# Remodelling an antibody Fv against the S1 motif domain of bS1

The target is the S1 motif domain of small ribosomal subunit protein bS1 from *Buchnera aphidicola* subsp. *Schizaphis graminum*.

Target sequence: GIEIKGIVKNLTDYGAFVDLGGVDGLLHITDMAWKRVKHPSEIVNVGDEINVKILKFDKERTRVSLGLK

Starting antibody, heavy and light variable domains, each numbered sequentially from its own first residue: VH: QVQLQESGPGLVKPSETLSLTCTVSGGSISTNFWSWIRQPPGKGLEWIGYIFYNGIPRYNPSLKSRVTISVDTAKNQFSLNLNSVTAADTAVYYCARLPRPYPDDPDPDDNEDVWGQGTPVTVSS VL: DIVMTQSPLSLPVTPGEPASMSCRSSQSVELAEDLNLLDWYLQKPGQSPQLLIYLNSFRASGVSDRFSGSGSGTNFTLKISRVEAEDVGVYYCMQYLKFMITFGPGTKVDIK

Co-folded model of the target and the binder:
Amino acid sequence: GIEIKGIVKNLTDYGAFVDLGGVDGLLHITDMAWKRVKHPSEIVNVGDEINVKILKFDKERTRVSLGLK
Amino acid sequence: QVQLQESGPGLVKPSETLSLTCTVSGGSISTNFWSWIRQPPGKGLEWIGYIFYNGIPRYNPSLKSRVTISVDTAKNQFSLNLNSVTAADTAVYYCARLPRPYPDDPDPDDNEDVWGQGTPVTVSS
Amino acid sequence: DIVMTQSPLSLPVTPGEPASMSCRSSQSVELAEDLNLLDWYLQKPGQSPQLLIYLNSFRASGVSDRFSGSGSGTNFTLKISRVEAEDVGVYYCMQYLKFMITFGPGTKVDIK
């Protein structure tokens, strides 16, 4: 769980894709706040610099999972 | 297919400013991040800096005091200014889009690097 | 600042035989378990650099399966299982941890 700064690249119904400086991660909507969030735009916007925590890296799928908490 | 082309003067006098432009074709500059990299004669690659599509740059600390990278979205271009040049700044200058792999990304270009062909710059009196 | 080193700096090779080269970083470039922010590039004579391996272990599109990356943390290896004449050039490792990019000095691969 390293904390790293990223830039919000794109929003979807299920989360935000965040650029980490050469690799992208997914900040899933359930990992954005301690309360229920209906859409990622309630918390972040495209172009925002945010601090995120790396939750895991799935090497087989090349998927980086992020959390905002 | 995204293509990058460097342009600018090949000869710059010491103490002056080196100015280069990279033209992006086949894609939009309003996505990704865009880099400048140089290579002195017979030497290795040195990263100068990059700029995010939202206009925020990052610079190599050894050059930061002399470097400005900017983006012109209307012209689909990004630029390098390097102030107060010396003979040590003689190099081939590349613009590049470095890869940002994410396999589920619907844009497959994020897994590919794109480089310009490089433009030689000589700093000489 | 992360310092990158590569060895050997010059690597004479024979076509058909395997080759191997290494890259070391002064600090770990492992951002999370198995996530190493380290790429390998090849610059063939007279050409711009081109990506071979990203995240230490994945081949770029169109790159032969003769190339593979391994290692973690501070120590990385690029291997060519069977060298071909077209593999001549300078191989650079590149790290990009903490939003800063550093290239290694390169390993120059030449036919013996």

Nothing here was tested at the bench: the structures and every effect on binding are a model's predictions.

## 1. Light-chain L31P and L35G

This mutant paired two mutations in CDR-L1, L31P and L35G, both on the light chain. The predicted effect was negative, and the starting antibody remained the running best. In it, light-chain L31 packed against the target's I4 and I54, while light-chain L35 covered the target's F57 and V64. The model found no reliable placement for either replacement. Glycine has no side chain to cover a greasy surface, which may be part of the problem, but the two mutations cannot be separated.

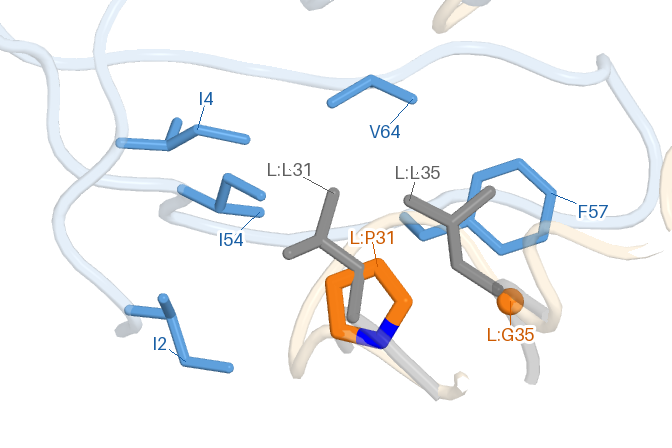
Light-chain L31P and L35G laid onto the earlier design's pose, with old side chains in gray, new ones in orange and the target's I2, I4, I54, F57 and V64 in blue. Each close-up shows one of several predicted models, with close polar atoms joined by dashes; some don't hold up in repeat predictions, and the text doesn't count them.

## 2. Light-chain L35I and F58W

Here light-chain L35I, in CDR-L1, came together with light-chain F58W, in CDR-L2. Predicted affinity fell, so neither mutation was kept. L35 had been packing on the target's F57 and V64, and F58 on the target's K59 and T62. Both replacements are hydrophobic, so lost greasiness does not explain the result. With neither new side chain placed dependably, the contacts leave the cause open.

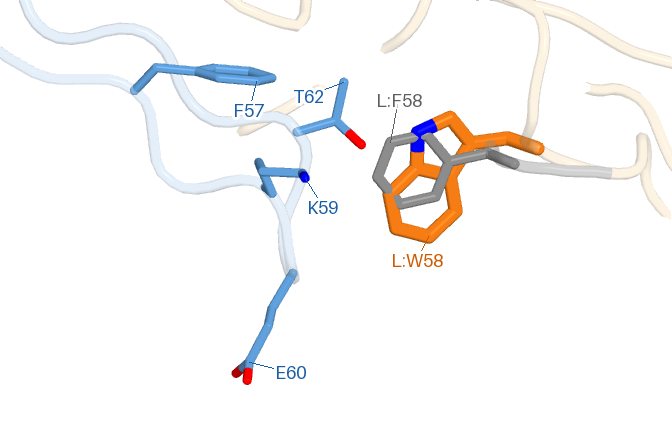
Light-chain F58W beside the target's F57, K59, E60 and T62.

## 3. Light-chain L31P and D34Y

Light-chain L31P returned, this time with light-chain D34Y, also in CDR-L1. The mutant scored below the running best, which stayed unchanged. Light-chain D34 had sat against the target's F57 and K59, and L31 against I4 and I54. Neither new side chain had a trustworthy position. Tyrosine gives up a negative charge near the basic K59, a plausible cost, though L31P may have contributed as much or more.

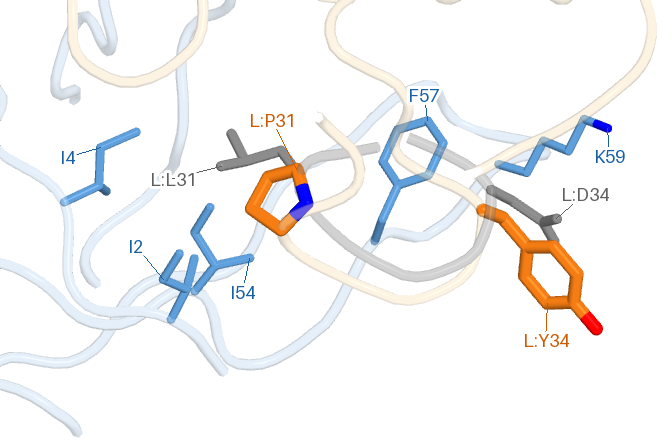
Light-chain L31P and D34Y near the target's I2, I4, I54, F57 and K59.

## 4. Heavy-chain F33W and P103R

Two heavy-chain mutations were combined: F33W in CDR-H1 and P103R in CDR-H3. The predicted effect was positive, and both were carried forward. F33 had packed on the target's G22; W33 instead packed on the target's D19 and G21 and made a hydrogen bond to D19. P103 had rested on the target's R61 and T62, whereas R103 only grazed T62. Elsewhere, heavy-chain N54 lost its hydrogen bond to the backbone of the target's G47. Tryptophan's ability to pair a broad aromatic surface with a hydrogen bond probably helped, although the share due to P103R is unknown.

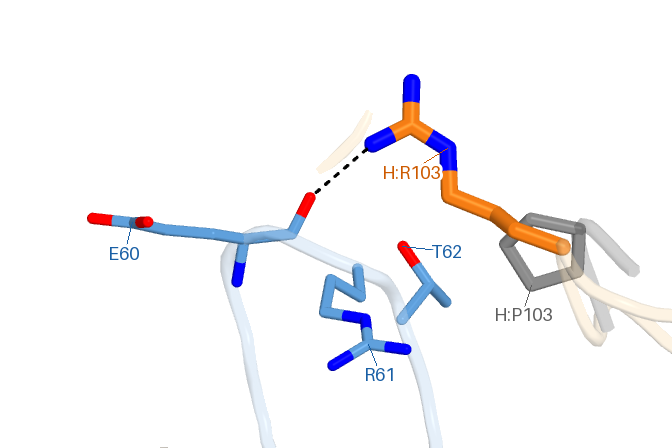
Heavy-chain P103R beside the target's E60, R61 and T62.

## 5. Light-chain L31R and S57G

Light-chain L31R, in CDR-L1, was joined by light-chain S57G, in CDR-L2. The mutant was predicted to be badly damaging, and the running best stood. L31 still packed on the target's I4 and I54, while S57 made only a glancing contact with the target's K59. Neither replacement could be positioned with confidence. A likely reason is that arginine brings a positive charge to a spot lined by two isoleucines, though S57G was not tested apart from it.

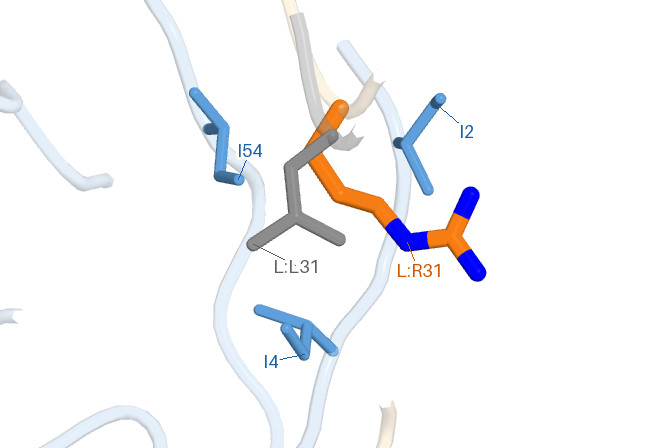
Light-chain L31R near the target's I2, I4 and I54.

## 6. Heavy-chain Y53W and R100W

This mutant placed tryptophan at two heavy-chain positions, Y53W in CDR-H2 and R100W in CDR-H3. Predicted affinity was essentially unchanged, and the running best was retained without them. The side chain of Y53 had hydrogen-bonded to the backbone of the target's V8 and K9; W53 merely brushed V46. R100 had formed salt bridges with the target's D19 and D24, despite lying close to the like-charged K9. W100 gave those up but packed across K9, D19, G22, V23 and D24 and hydrogen-bonded to D24. Broad aromatic contact may have compensated for the lost charge pairing.

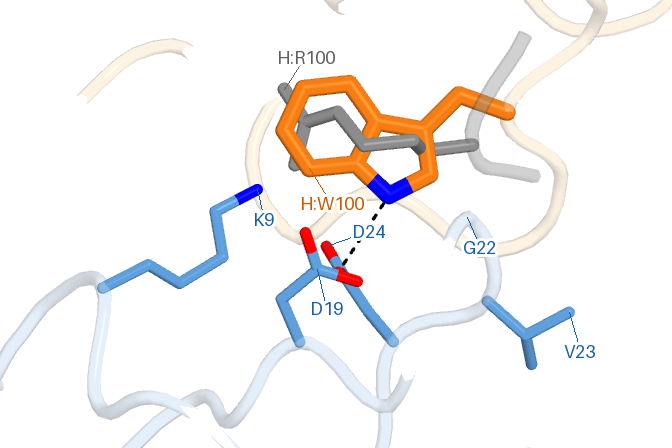
Heavy-chain R100W among the target's K9, D19, G22, V23 and D24.

## 7. Heavy-chain F52W and R100A, light-chain L35K

Three mutations came at once: heavy-chain F52W in CDR-H2, heavy-chain R100A in CDR-H3 and light-chain L35K in CDR-L1. The modelled interaction became much weaker, and none was adopted. F52 had packed on the target's I7, R100 had bridged D19 and D24, and L35 had covered F57. No replacement was placed reliably. Alanine cannot form R100's salt bridges, which probably hurt, but any of the three could have contributed.

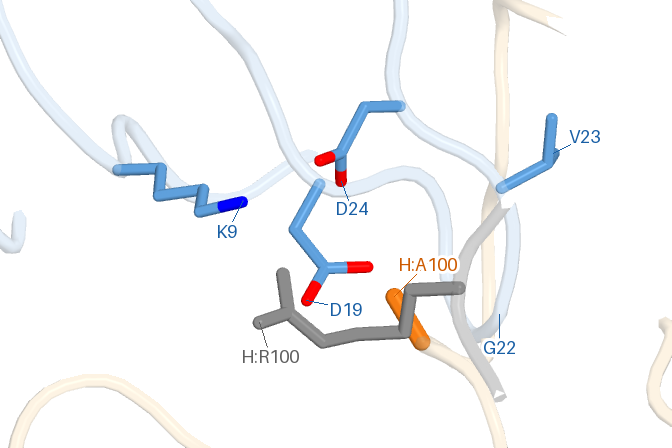
Heavy-chain R100A laid onto the earlier design's pose, with the target's K9, D19, G22, V23 and D24.

## 8. Heavy-chain R100H and light-chain L31N

Heavy-chain R100H was paired with light-chain L31N. The mutant scored far below the running best, which was left as it was. The contacts at risk were R100's salt bridges with the target's D19 and D24, and L31's packing on I4 and I54. Neither new residue had a dependable pose. Histidine is shorter than arginine and often uncharged, while asparagine is polar where L31 was greasy; either change could plausibly account for the drop.

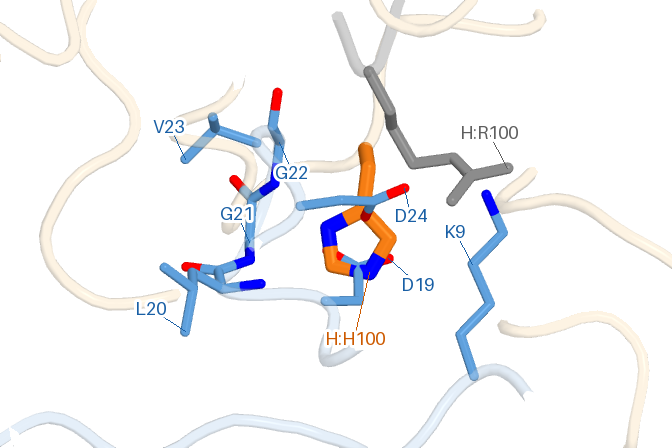
Heavy-chain R100H laid onto the earlier design's pose, with the target's K9, D19, L20, G21, G22, V23 and D24.

## 9. Heavy-chain T31R and Y102S

The heavy-chain mutations T31R, in CDR-H1, and Y102S, in CDR-H3, were made together. Predicted affinity rose, and both joined the running best. T31 had no lasting contact with the target; R31 packed on K9 and N10 and hydrogen-bonded to N10. Y102 had touched D24, T62 and R63, of which S102 kept only D24. Light-chain L55 gained packing on the target's V23, while heavy-chain W33 lost its packing on D19. The new reach of R31 is the likeliest source of the gain, since S102 made fewer contacts than the tyrosine.

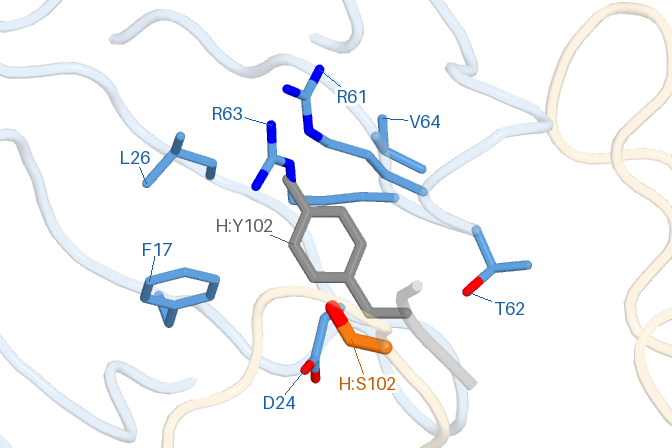
Heavy-chain Y102S near the target's F17, D24, L26, R61, T62, R63 and V64.

## 10. Heavy-chain P101L and P106E, light-chain Y96H

Heavy-chain P101L and P106E, both in CDR-H3, were combined with light-chain Y96H in CDR-L3. The mutant scored above the running best, and all three mutations were kept. P101 had only skimmed the target's G22; L101 packed on V23 and T62, and its backbone hydrogen-bonded with the backbones of G22 and D24. E106 lost the packing of P106 on F17. The side chain of H96 hydrogen-bonded to the backbone of G21, in place of Y96's packing on G22.

Heavy-chain F52 also gained packing on K9, and S102 a hydrogen bond to D24. Against that, heavy-chain D104 lost its contact and salt bridge with R63, and D105 its salt bridge with K9. Leucine's added greasy surface beside V23 probably helped, though the three mutations were never separated.

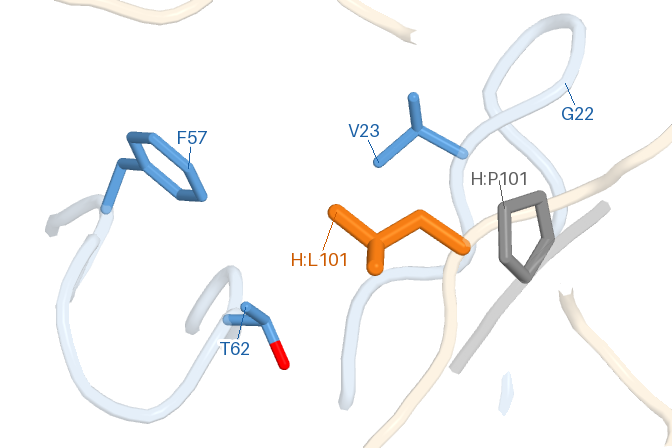
Heavy-chain P101L beside the target's G22, V23, F57 and T62.

## 11. Heavy-chain R100S and E106N, light-chain L35G

This mutant carried heavy-chain R100S and E106N along with light-chain L35G. A large drop in affinity was predicted, and all three were discarded. R100 had bridged the target's D24 and packed on G22, L35 had packed on V23 and F57, and E106 had no stable contact to lose. The model placed none of the replacements convincingly. Serine lacks the charge to pair with D24, and glycine lacks L35's greasy side chain, so both are suspects.

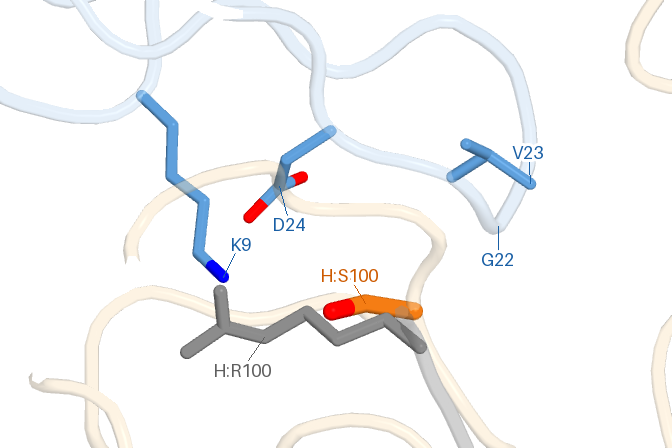
Heavy-chain R100S laid onto the earlier design's pose, with the target's K9, G22, V23 and D24.

## 12. Heavy-chain F52V and light-chain L31Q

Heavy-chain F52V was tried with light-chain L31Q. The predicted effect was negative, leaving the running best in place. F52 had packed on the target's I7 and K9; V52 held no steady contact. Q31 still touched I4 and I54 but lost L20. Heavy-chain W33 exchanged I7 for G21, Y53 gained K9, and R31 lost N10. Valine's smaller side chain offers a simple explanation, with glutamine's polarity a possible second cost.

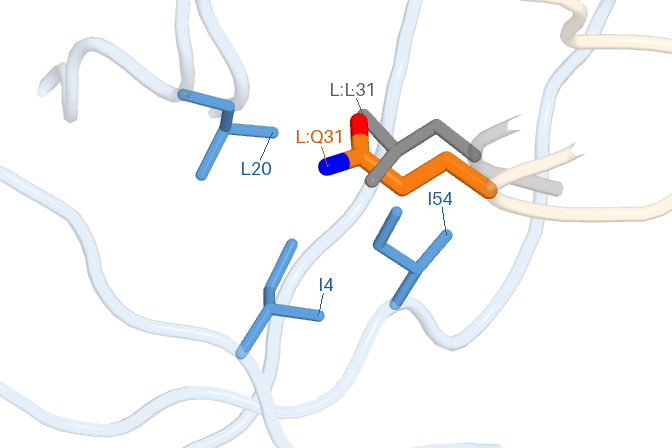
Light-chain L31Q near the target's I4, L20 and I54.

## 13. Light-chain L37A, S57G and F99I

Three light-chain mutations were made, one in each CDR: L37A, S57G and F99I. The modelled interaction weakened, and the running best did not change. L37 had only grazed the target's L20, G21 and V23, and A37 held nothing steadily. G57 lost the hydrogen bond that S57 had made to K59. I99 kept G6, L20 and G21 and gained a backbone-to-backbone hydrogen bond with L20, but lost I7 and D19.

Light-chain D34 gained a salt bridge with K59 while losing F57; light-chain L31 lost I4, and heavy-chain R31 lost N10. Smaller side chains at all three positions probably left the interface less well covered.

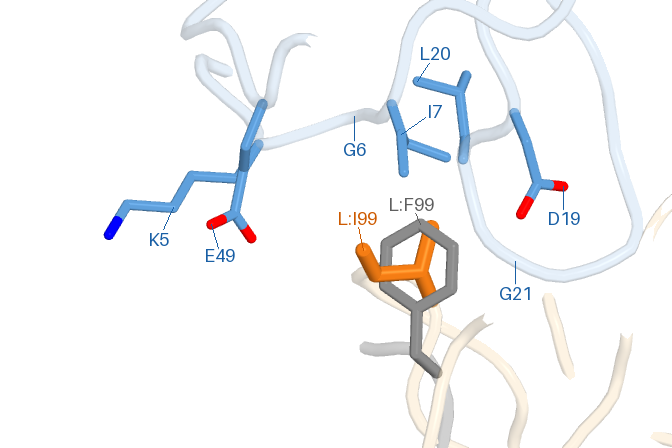
Light-chain F99I among the target's K5, G6, I7, D19, L20, G21 and E49.

## 14. Light-chain L31K and D34S

Light-chain L31K and D34S changed two nearby positions in CDR-L1. The pair was predicted to be severely damaging and went no further. L31 had packed on the target's I4, L20 and I54; K31 kept only I4. S34 still packed on F57, as D34 had. Lysine's charge is a poor match for that greasy patch, the likeliest reason for the drop, though the loss of D34's negative charge may have added to it.

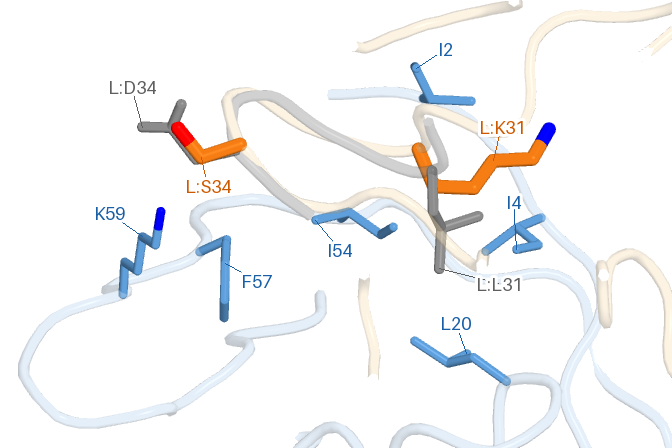
Light-chain L31K and D34S near the target's I2, I4, L20, I54, F57 and K59.

## 15. Heavy-chain L101G and light-chain L31F

Heavy-chain L101G was coupled with light-chain L31F. Predicted affinity fell, and L101 and L31 both stayed. G101 lost L101's packing on the target's V23 and T62 and its backbone hydrogen bonds with G22 and D24, keeping only faint contact with K9, D24 and T62. F31 touched the same three residues as L31: I4, L20 and I54.

Heavy-chain R100 lost its salt bridge with D24, and light-chain D34 its packing on F57. Heavy-chain S102 switched from a side-chain to a backbone hydrogen bond to D24 and gained packing on R63, while heavy-chain Y53 gained V46. The loss of leucine's side chain at 101 is the more likely cause, since F31 kept its contacts.

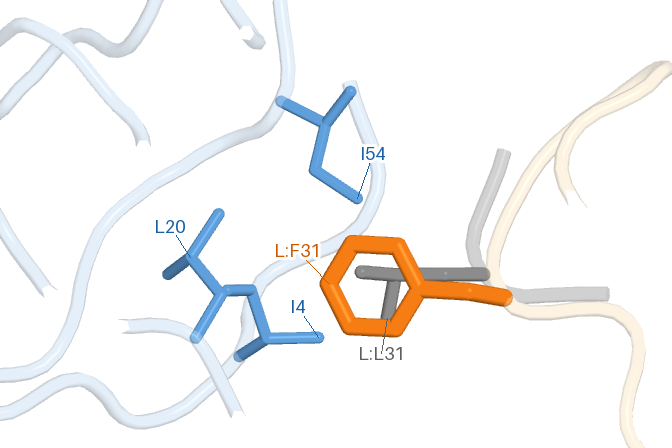
Light-chain L31F beside the target's I4, L20 and I54.

## 16. Heavy-chain Y53L and light-chain L31I

Heavy-chain Y53L was combined with light-chain L31I. The pair was predicted to be advantageous, and both mutations entered the running best. Y53 had only brushed the target's K9 and V46, whereas L53 packed on K9. I31 retained I4 and I54 but not L20. Heavy-chain W33 gained G21 and G22 while losing I7, and F52 gained D19. Isoleucine keeps position 31 greasy, which suits its two isoleucine neighbors, but which mutation brought the gain is unresolved.

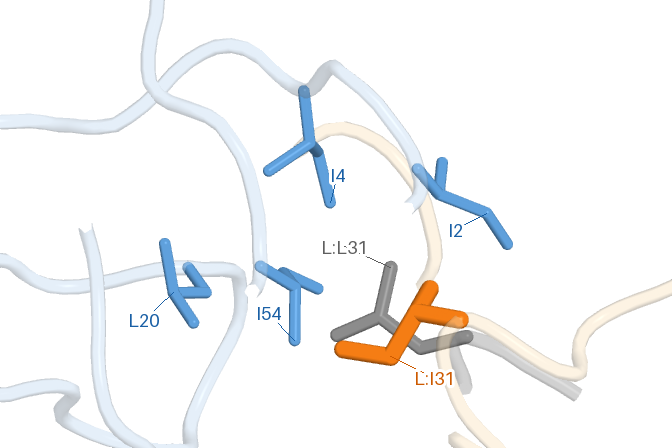
Light-chain L31I near the target's I2, I4, L20 and I54.

## The overall best design

The mutant from the sixteenth trial was the overall best, with predicted affinity far above that of the starting antibody. It carries heavy-chain T31R, F33W, Y53L, P101L, Y102S, P103R and P106E, and light-chain L31I and Y96H.

Final sequence: VH: QVQLQESGPGLVKPSETLSLTCTVSGGSISRNWWSWIRQPPGKGLEWIGYIFLNGIPRYNPSLKSRVTISVDTAKNQFSLNLNSVTAADTAVYYCARLPRLSRDDEDPDDNEDVWGQGTPVTVSS VL: DIVMTQSPLSLPVTPGEPASMSCRSSQSVEIAEDLNLLDWYLQKPGQSPQLLIYLNSFRASGVSDRFSGSGSGTNFTLKISRVEAEDVGVYYCMQHLKFMITFGPGTKVDIK

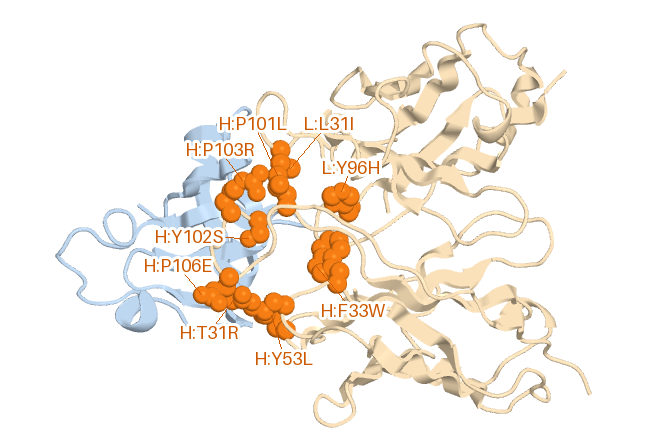
The whole final complex, with the target in pale blue, the binder in pale orange and the side chains that differ from the start as orange spheres.

## What this target wants from a binder

Every mutant combined at least two mutations, so these lessons are what the predictions favor, not isolated effects.

At light-chain position 31, facing the target's I4 and I54, they favor an aliphatic side chain. Leucine served well and isoleucine was accepted in an improved mutant. Arginine, asparagine and lysine all appeared in mutants with large losses, and proline and glutamine in plainly weaker ones. Phenylalanine remains unsettled, because it was tried only alongside L101G.

At heavy-chain position 100, near the target's D19 and D24, arginine is the safest choice. Alanine, histidine and serine each accompanied a large loss, while tryptophan, with its broad contact, came out level.

Light-chain L35, close to F57 and V23, is best left alone: glycine, isoleucine and lysine all appeared in weaker mutants. The same caution covers heavy-chain F52, where tryptophan and valine did no better, and light-chain F99, where isoleucine was the only alternative tried.

Around the target's G21 and G22, the favored features are tryptophan at heavy-chain position 33, leucine at heavy-chain position 101 and histidine at light-chain position 96. Near K9 and N10, arginine at heavy-chain position 31 was favored despite K9's like charge, and leucine at heavy-chain position 53 added packing on K9.

Above all, avoid placing charge against the I4 and I54 patch, stripping the charge from heavy-chain position 100 without a large aromatic to replace it, or shrinking the side chains that cover the greasy surface.